# Side-chain preferences of a minibinder against persephin

The target is human persephin.

Target sequence: WGPDARGVPVADGEFSSEQVAKAGGTWLGTHRPLARLRRALSGPCQLWSLTLSVAELGLGYASEEKVIFRYCAGSCPRGARTQHGLALARLQGQGRAHGGPCCRPTRYTDVAFLDDRHRWQRLPQLSAAACGCGG

Starting binder sequence: SRREEAVEILFEALSTAADMGLGDDAIERLVRSFARHGLLDEILAEEDDEEFTRREIRRFARRAGISPRRVARRFRRFRRFARRYRRRLRRAQ

Predicted complex (target, then binder):
């Protein structure tokens, strides 16, 4: 959707450098209400992958390495949400609750890299490992 | 000395990688980093200098509170990857 800076989708259960965007293409060719078209164009809640230099993390480390950074993005249709998520979304729409997006990481992994002094740096829970629609 | 510093840095990096559960990919990355910074030749020089190697292994093992045998095993593994890397560089020339 945006520029390449947003990364590429990651296949479920397997890590691949090539990402498959099958869901998006299939939905674009139908005569659907505008609301459904907008949801189809946003794609499902899924894991996305970026390859970044360590400097691009903005955390003050000096390193020549690049790391894989993953995050969750996409839509959470009503059938994918929990009862909690449905209730929260209603309250947020009424302005009665704060919160972020429904598509969120359910699990994280650490990221490790070598700095320019040859020391391993470990960033705990920097990268998403799985996504869900629990809100 | 420069060699002593390089070996100390290497032993620390290998120990940290092990504590983090990092596998062969981490060893390869470490080899490339040492090569890029001109440290790989220091590590591989005089491979038969057993007295130097044994002394540095024991010194690090005592400081880090780990078995000298474990330090030696990690160092041998690193050297295998380092020799493989150097062979690849020669073929690429």

All structures and outcomes described here are computed predictions, and none has been measured.

## Binder helices 1 and 2 and their connecting loop

The first candidate carries A17Y, and relative to the starting design its predicted binding deteriorates sharply. A17, in binder helix 1, rests against target W120, whereas the tyrosine variant has no reliable placement on the target. A phenol ring probably needs more room than this site offers.

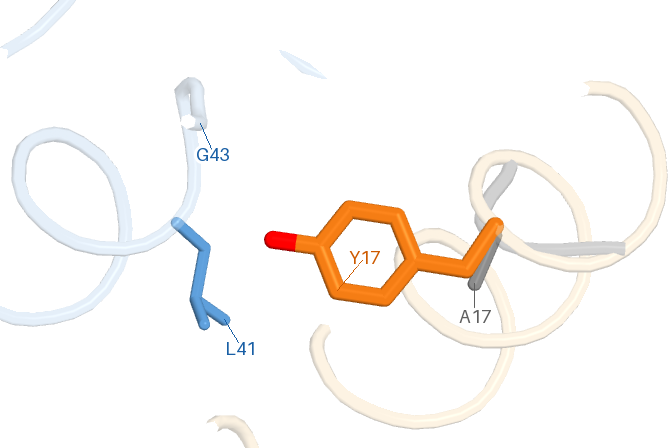
Close-up of A17Y with target L41 and G43, the old binder overlaid on the new pose; the old side chain is gray, the new one orange and target residues blue. Here and below, any dashes link polar atoms that lie close in one sampled model; the text follows the consensus of the predictions, so the two can differ.

The S33I variant, in helix 2, is predicted to be strongly detrimental. Binder S33 forms a hydrogen bond with target H118, which an isoleucine side chain cannot make. The new pose is uncertain, so the loss of this polar contact is only a plausible cause.

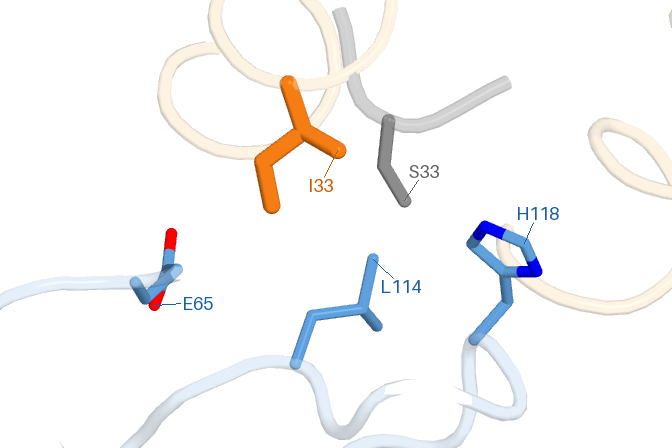
S33I with target E65, L114 and H118.

What I9W, L22M and A26L together do to predicted binding is weaken it greatly. In the working design, the best so far, binder I9 in helix 1 lies against target H118, loop residue L22 against target A112 and W120, and A26 in helix 2 against W120. The added bulk at positions 9 and 26 may crowd these contacts, but no dependable complex emerges and no single mutation can be blamed.

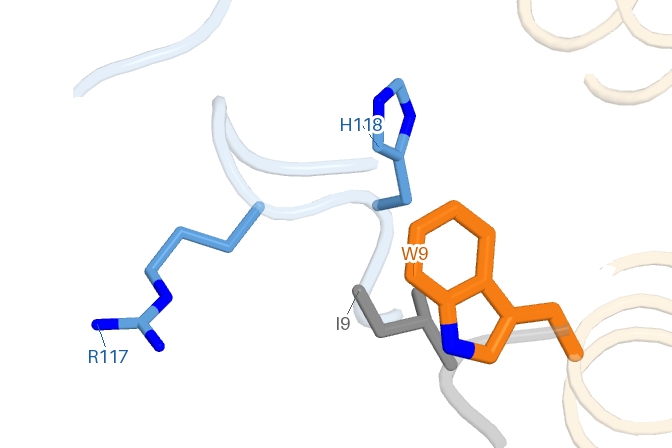
I9W with target R117 and H118.

The complex with the binder bearing M20E is predicted to be much looser. M20, in helix 1, lays its flexible, nonpolar side chain against target W120 and R122. Glutamate could in principle pair with that arginine, but the variant finds no convincing pose. Hydrophobic cover of the tryptophan may matter more here than a complementary charge.

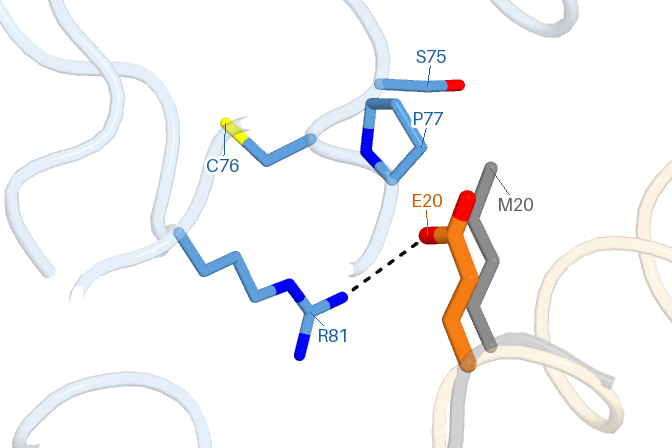
M20E with target S75, C76, P77 and R81, the old binder overlaid on the new pose.

With A17F, predicted binding deteriorates relative to the working design. The contact between alanine and target W120 again gives way to an unreliable pose, although the setback is smaller than with tyrosine. Both aromatic replacements lose ground, which suggests that the ring itself is too large, with or without a hydroxyl.

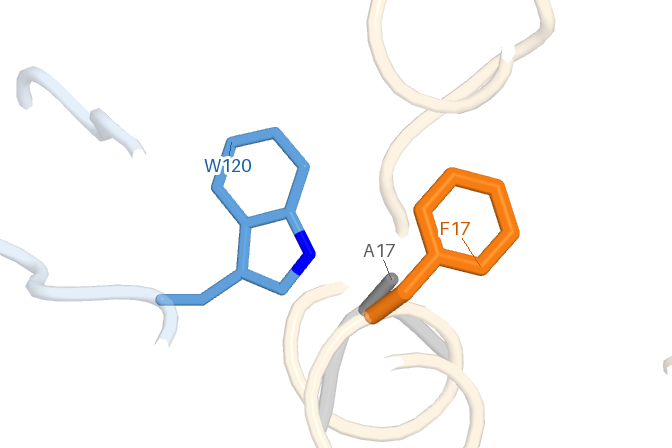
A17F with target W120.

The computed verdict on G21Q is strongly detrimental. Binder G21 lies in the loop and has no persistent contact with the target, and the glutamine variant cannot be placed with confidence, so contacts do not explain the result. Glycine may permit a backbone turn that other residues resist. The starting sequence remains the working design.

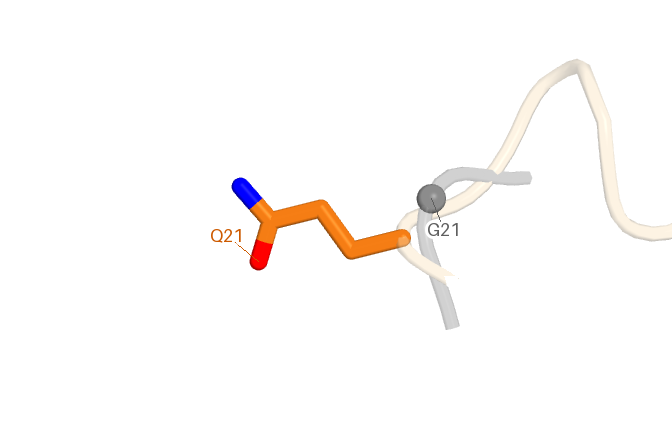
G21Q, the old binder overlaid on the new pose, with no target residue near enough to draw.

## Around target H118 and E64

What S33R is expected to do to binding is strengthen it. Like serine, arginine hydrogen-bonds to target H118, but it also forms a salt bridge with target E64 and hydrogen bonds to the backbone of target L114 and D115, while lying against E64, L114 and H118. Nearby, binder H37 gains a hydrogen bond to target E64, and binder F34 loses contact with target H118.

Arginine's long reach and positively charged, donor-rich tip appear well matched to a site that combines an acidic loop with accessible strand backbone. This candidate becomes the working design.

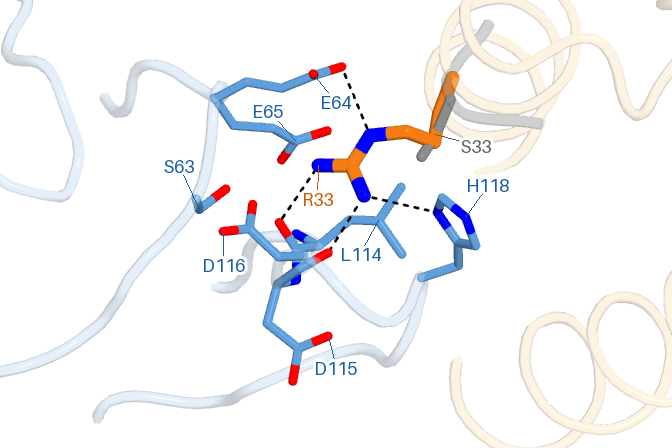
S33R with target E64, E65, L114, D115 and H118.

The complex formed by the L39A variant is likely looser in the model than that of the working design. L39, in binder helix 3, touches target H118, whereas the shorter alanine keeps no regular contact with the target. The hydrogen bond from binder H37 to target E64 also disappears, so leucine may both cover H118 and steady its own neighbours. L39 is retained.

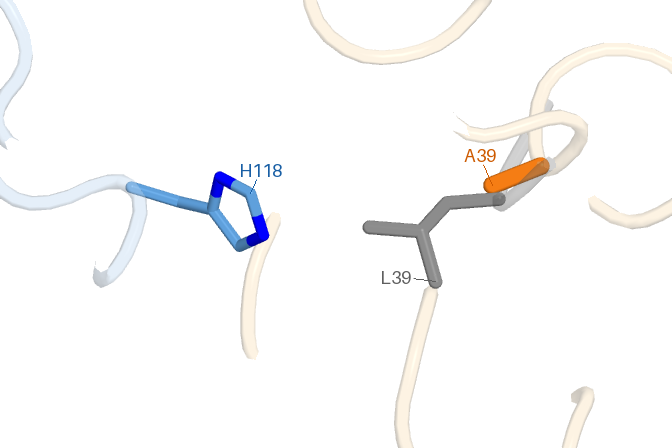
L39A with target H118.

For the candidate combining A13F, T16V and R36E, predicted binding deteriorates severely. In helix 1, A13 shares a backbone hydrogen bond with target W120 and T16 leans on the same residue, while R36 in helix 2 forms a salt bridge with target E64. The variant has no trustworthy pose. Crowding by phenylalanine and repulsion between the new glutamate and E64 are both plausible, but the effects cannot be separated.

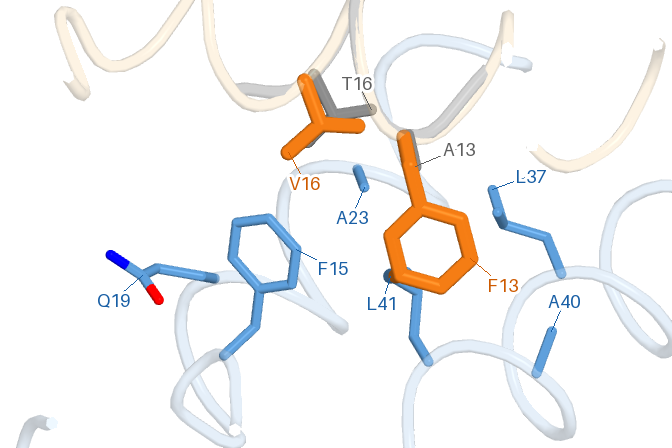
A13F and T16V with target F15, Q19, A23, L37, A40 and L41, the old binder overlaid on the new pose.

A13S is inconsequential for predicted binding. Serine hydrogen-bonds to the backbone of target H118, in place of alanine's backbone bond with target W120, and binder F34 regains its contact with H118. The exchange seems roughly even, and the working design keeps A13.

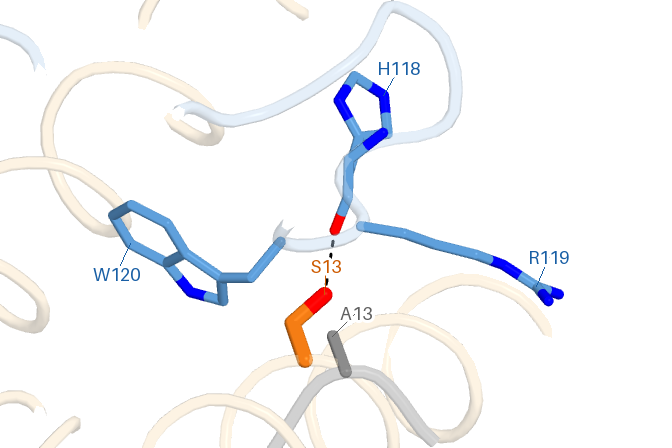
A13S with target H118, R119 and W120.

## The surface facing target L114 and W120

The predicted effect of L30V is to strengthen binding slightly. L30, in binder helix 2, contacts target L114 and W120, whereas the smaller valine reaches only W120. The contacts offer no clear reason for the small gain. V30 enters the working design.

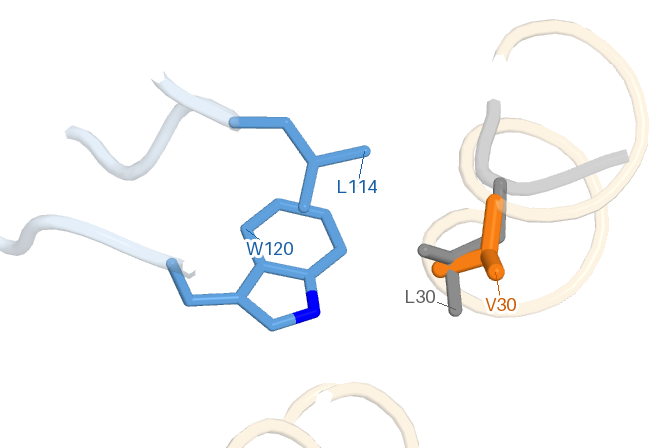
L30V with target L114 and W120.

With T16Q, R29V and the reversion V30L, the modelled complex is likely tighter than with the working design. Q16 keeps threonine's contact with target W120 and adds a hydrogen bond to its backbone. Replacing R29, in helix 2, gives up a salt bridge with target E65 and a hydrogen bond to the backbone of target A112; valine still touches W120 and also meets target K22 and L114. L30 recovers its contact with L114.

Elsewhere, binder L22 and D25 now reach target V20, and D25 forms a salt bridge with target K22. Broader nonpolar packing and the new polar contacts may outweigh those lost, although no mutation can be credited alone. All three are carried forward.

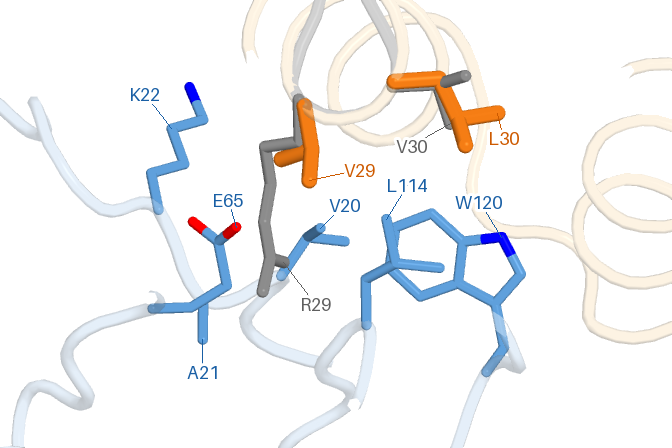
R29V and V30L with target V20, K22, E65, L114 and W120, the old binder overlaid on the new pose.

With L22N, A26F and H37Q, predicted binding deteriorates markedly. Binder L22 sits among target V20, A112 and W120, and binder A26 abuts W120. Binder H37 touches target H118 and hydrogen-bonds to target E64. The variant's placement is too uncertain to show what replaces these contacts. A polar residue in a hydrophobic cluster, a large ring in a small space or the loss of histidine could each contribute, and none is kept.

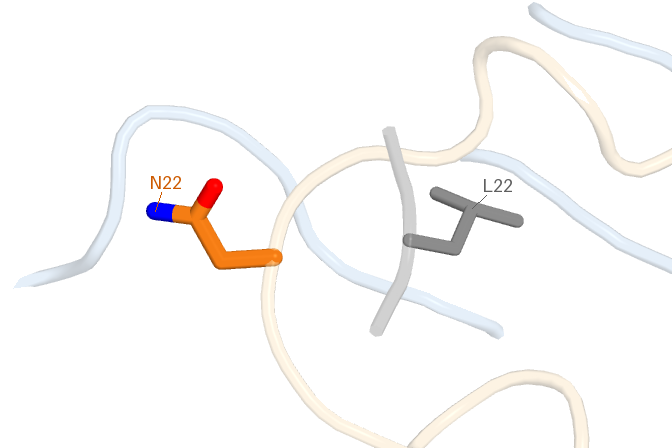
L22N, the old binder overlaid on the new pose, with no target residue within drawing distance.

## The arginines of binder helix 2

The computed verdict on R32L is that it makes little difference. Binder R32 only grazes target A23 and G24, whereas leucine settles against target K22 and W27. Binder E28 gains packing and a hydrogen bond with W27, and binder V29 reaches target E65. In return, the salt bridge from binder D25 to K22 is lost, as is the packing of binder R36 against target E64 and of binder H37 against target H118. Gains and losses apparently cancel, and R32 stays.

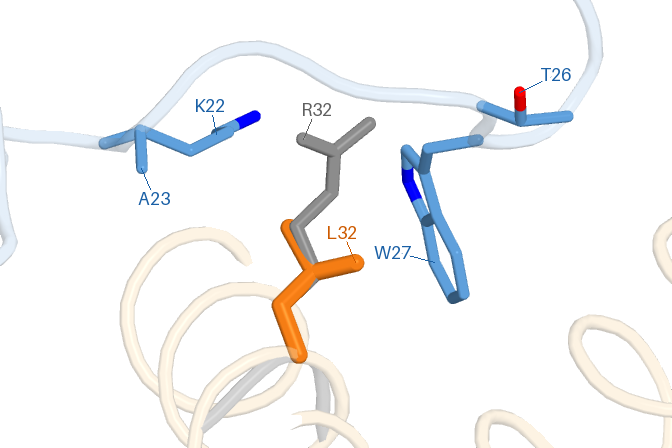
R32L with target K22, A23, T26 and W27, the old binder overlaid on the new pose.

What R33F does to predicted binding is weaken it greatly. In the working design, R33 forms salt bridges with target E64 and E65 and hydrogen bonds with target H118 and the backbone of L114 and D115. Phenylalanine supplies bulk without charge or side-chain donors, and no well-defined complex results. Together with S33I, this suggests that position 33 needs hydrogen-bonding capacity. R33 is retained.

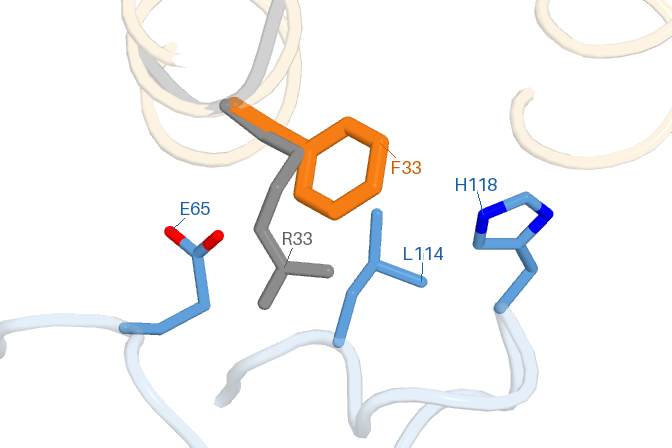
R33F with target E65, L114 and H118, the old binder overlaid on the new pose.

## The assembled interface

The best design overall is the candidate produced by T16Q, R29V and V30L. It differs from the start by T16Q, R29V and S33R, since position 30 has returned to leucine. Its predicted binding is far better than that of the starting design, and its interface is modelled with moderate confidence.

Final binder sequence: SRREEAVEILFEALSQAADMGLGDDAIEVLVRRFARHGLLDEILAEEDDEEFTRREIRRFARRAGISPRRVARRFRRFRRFARRYRRRLRRAQ

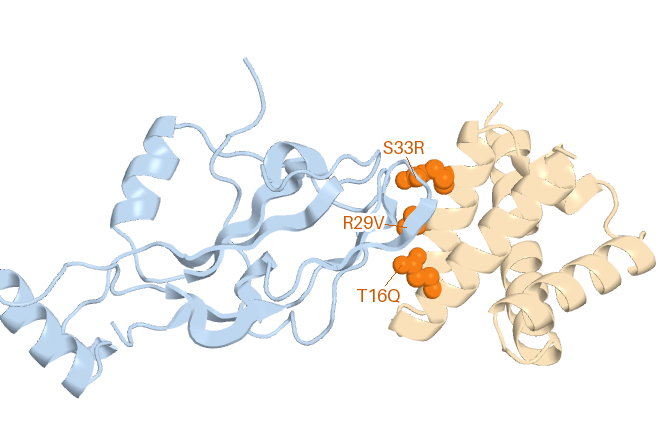
The whole final complex, with the target in pale blue, the binder in pale orange and side chains that differ from the start as orange spheres.

## What persephin wants from a binder

The predictions favor a close-fitting, largely nonpolar surface around target W120 and L114. The binder provides it with small residues at positions 17 and 26 and the hydrophobic side chains of M20, L22, V29 and L30, with valine also accepted at 30. Position 13 takes alanine or serine. Q16 adds a hydrogen bond to the target backbone, although its benefit, like that of V29, is seen only in combination.

At the neighbouring polar site, the predictions favor arginine at binder position 33, the clearest gain from a single mutation. It links target E64 and E65 to the strand backbone and H118, flanked by binder R36 and H37. Leucine is preferred to alanine at binder position 39.

The predictions disfavor aromatic rings at binder position 17, glutamate at 20, glutamine in place of loop residue G21, and hydrophobic replacements at 33. Larger residues at 9, 13 and 26, asparagine at 22 and glutamate at 36 also warrant caution, though they appear only in combinations that fare poorly.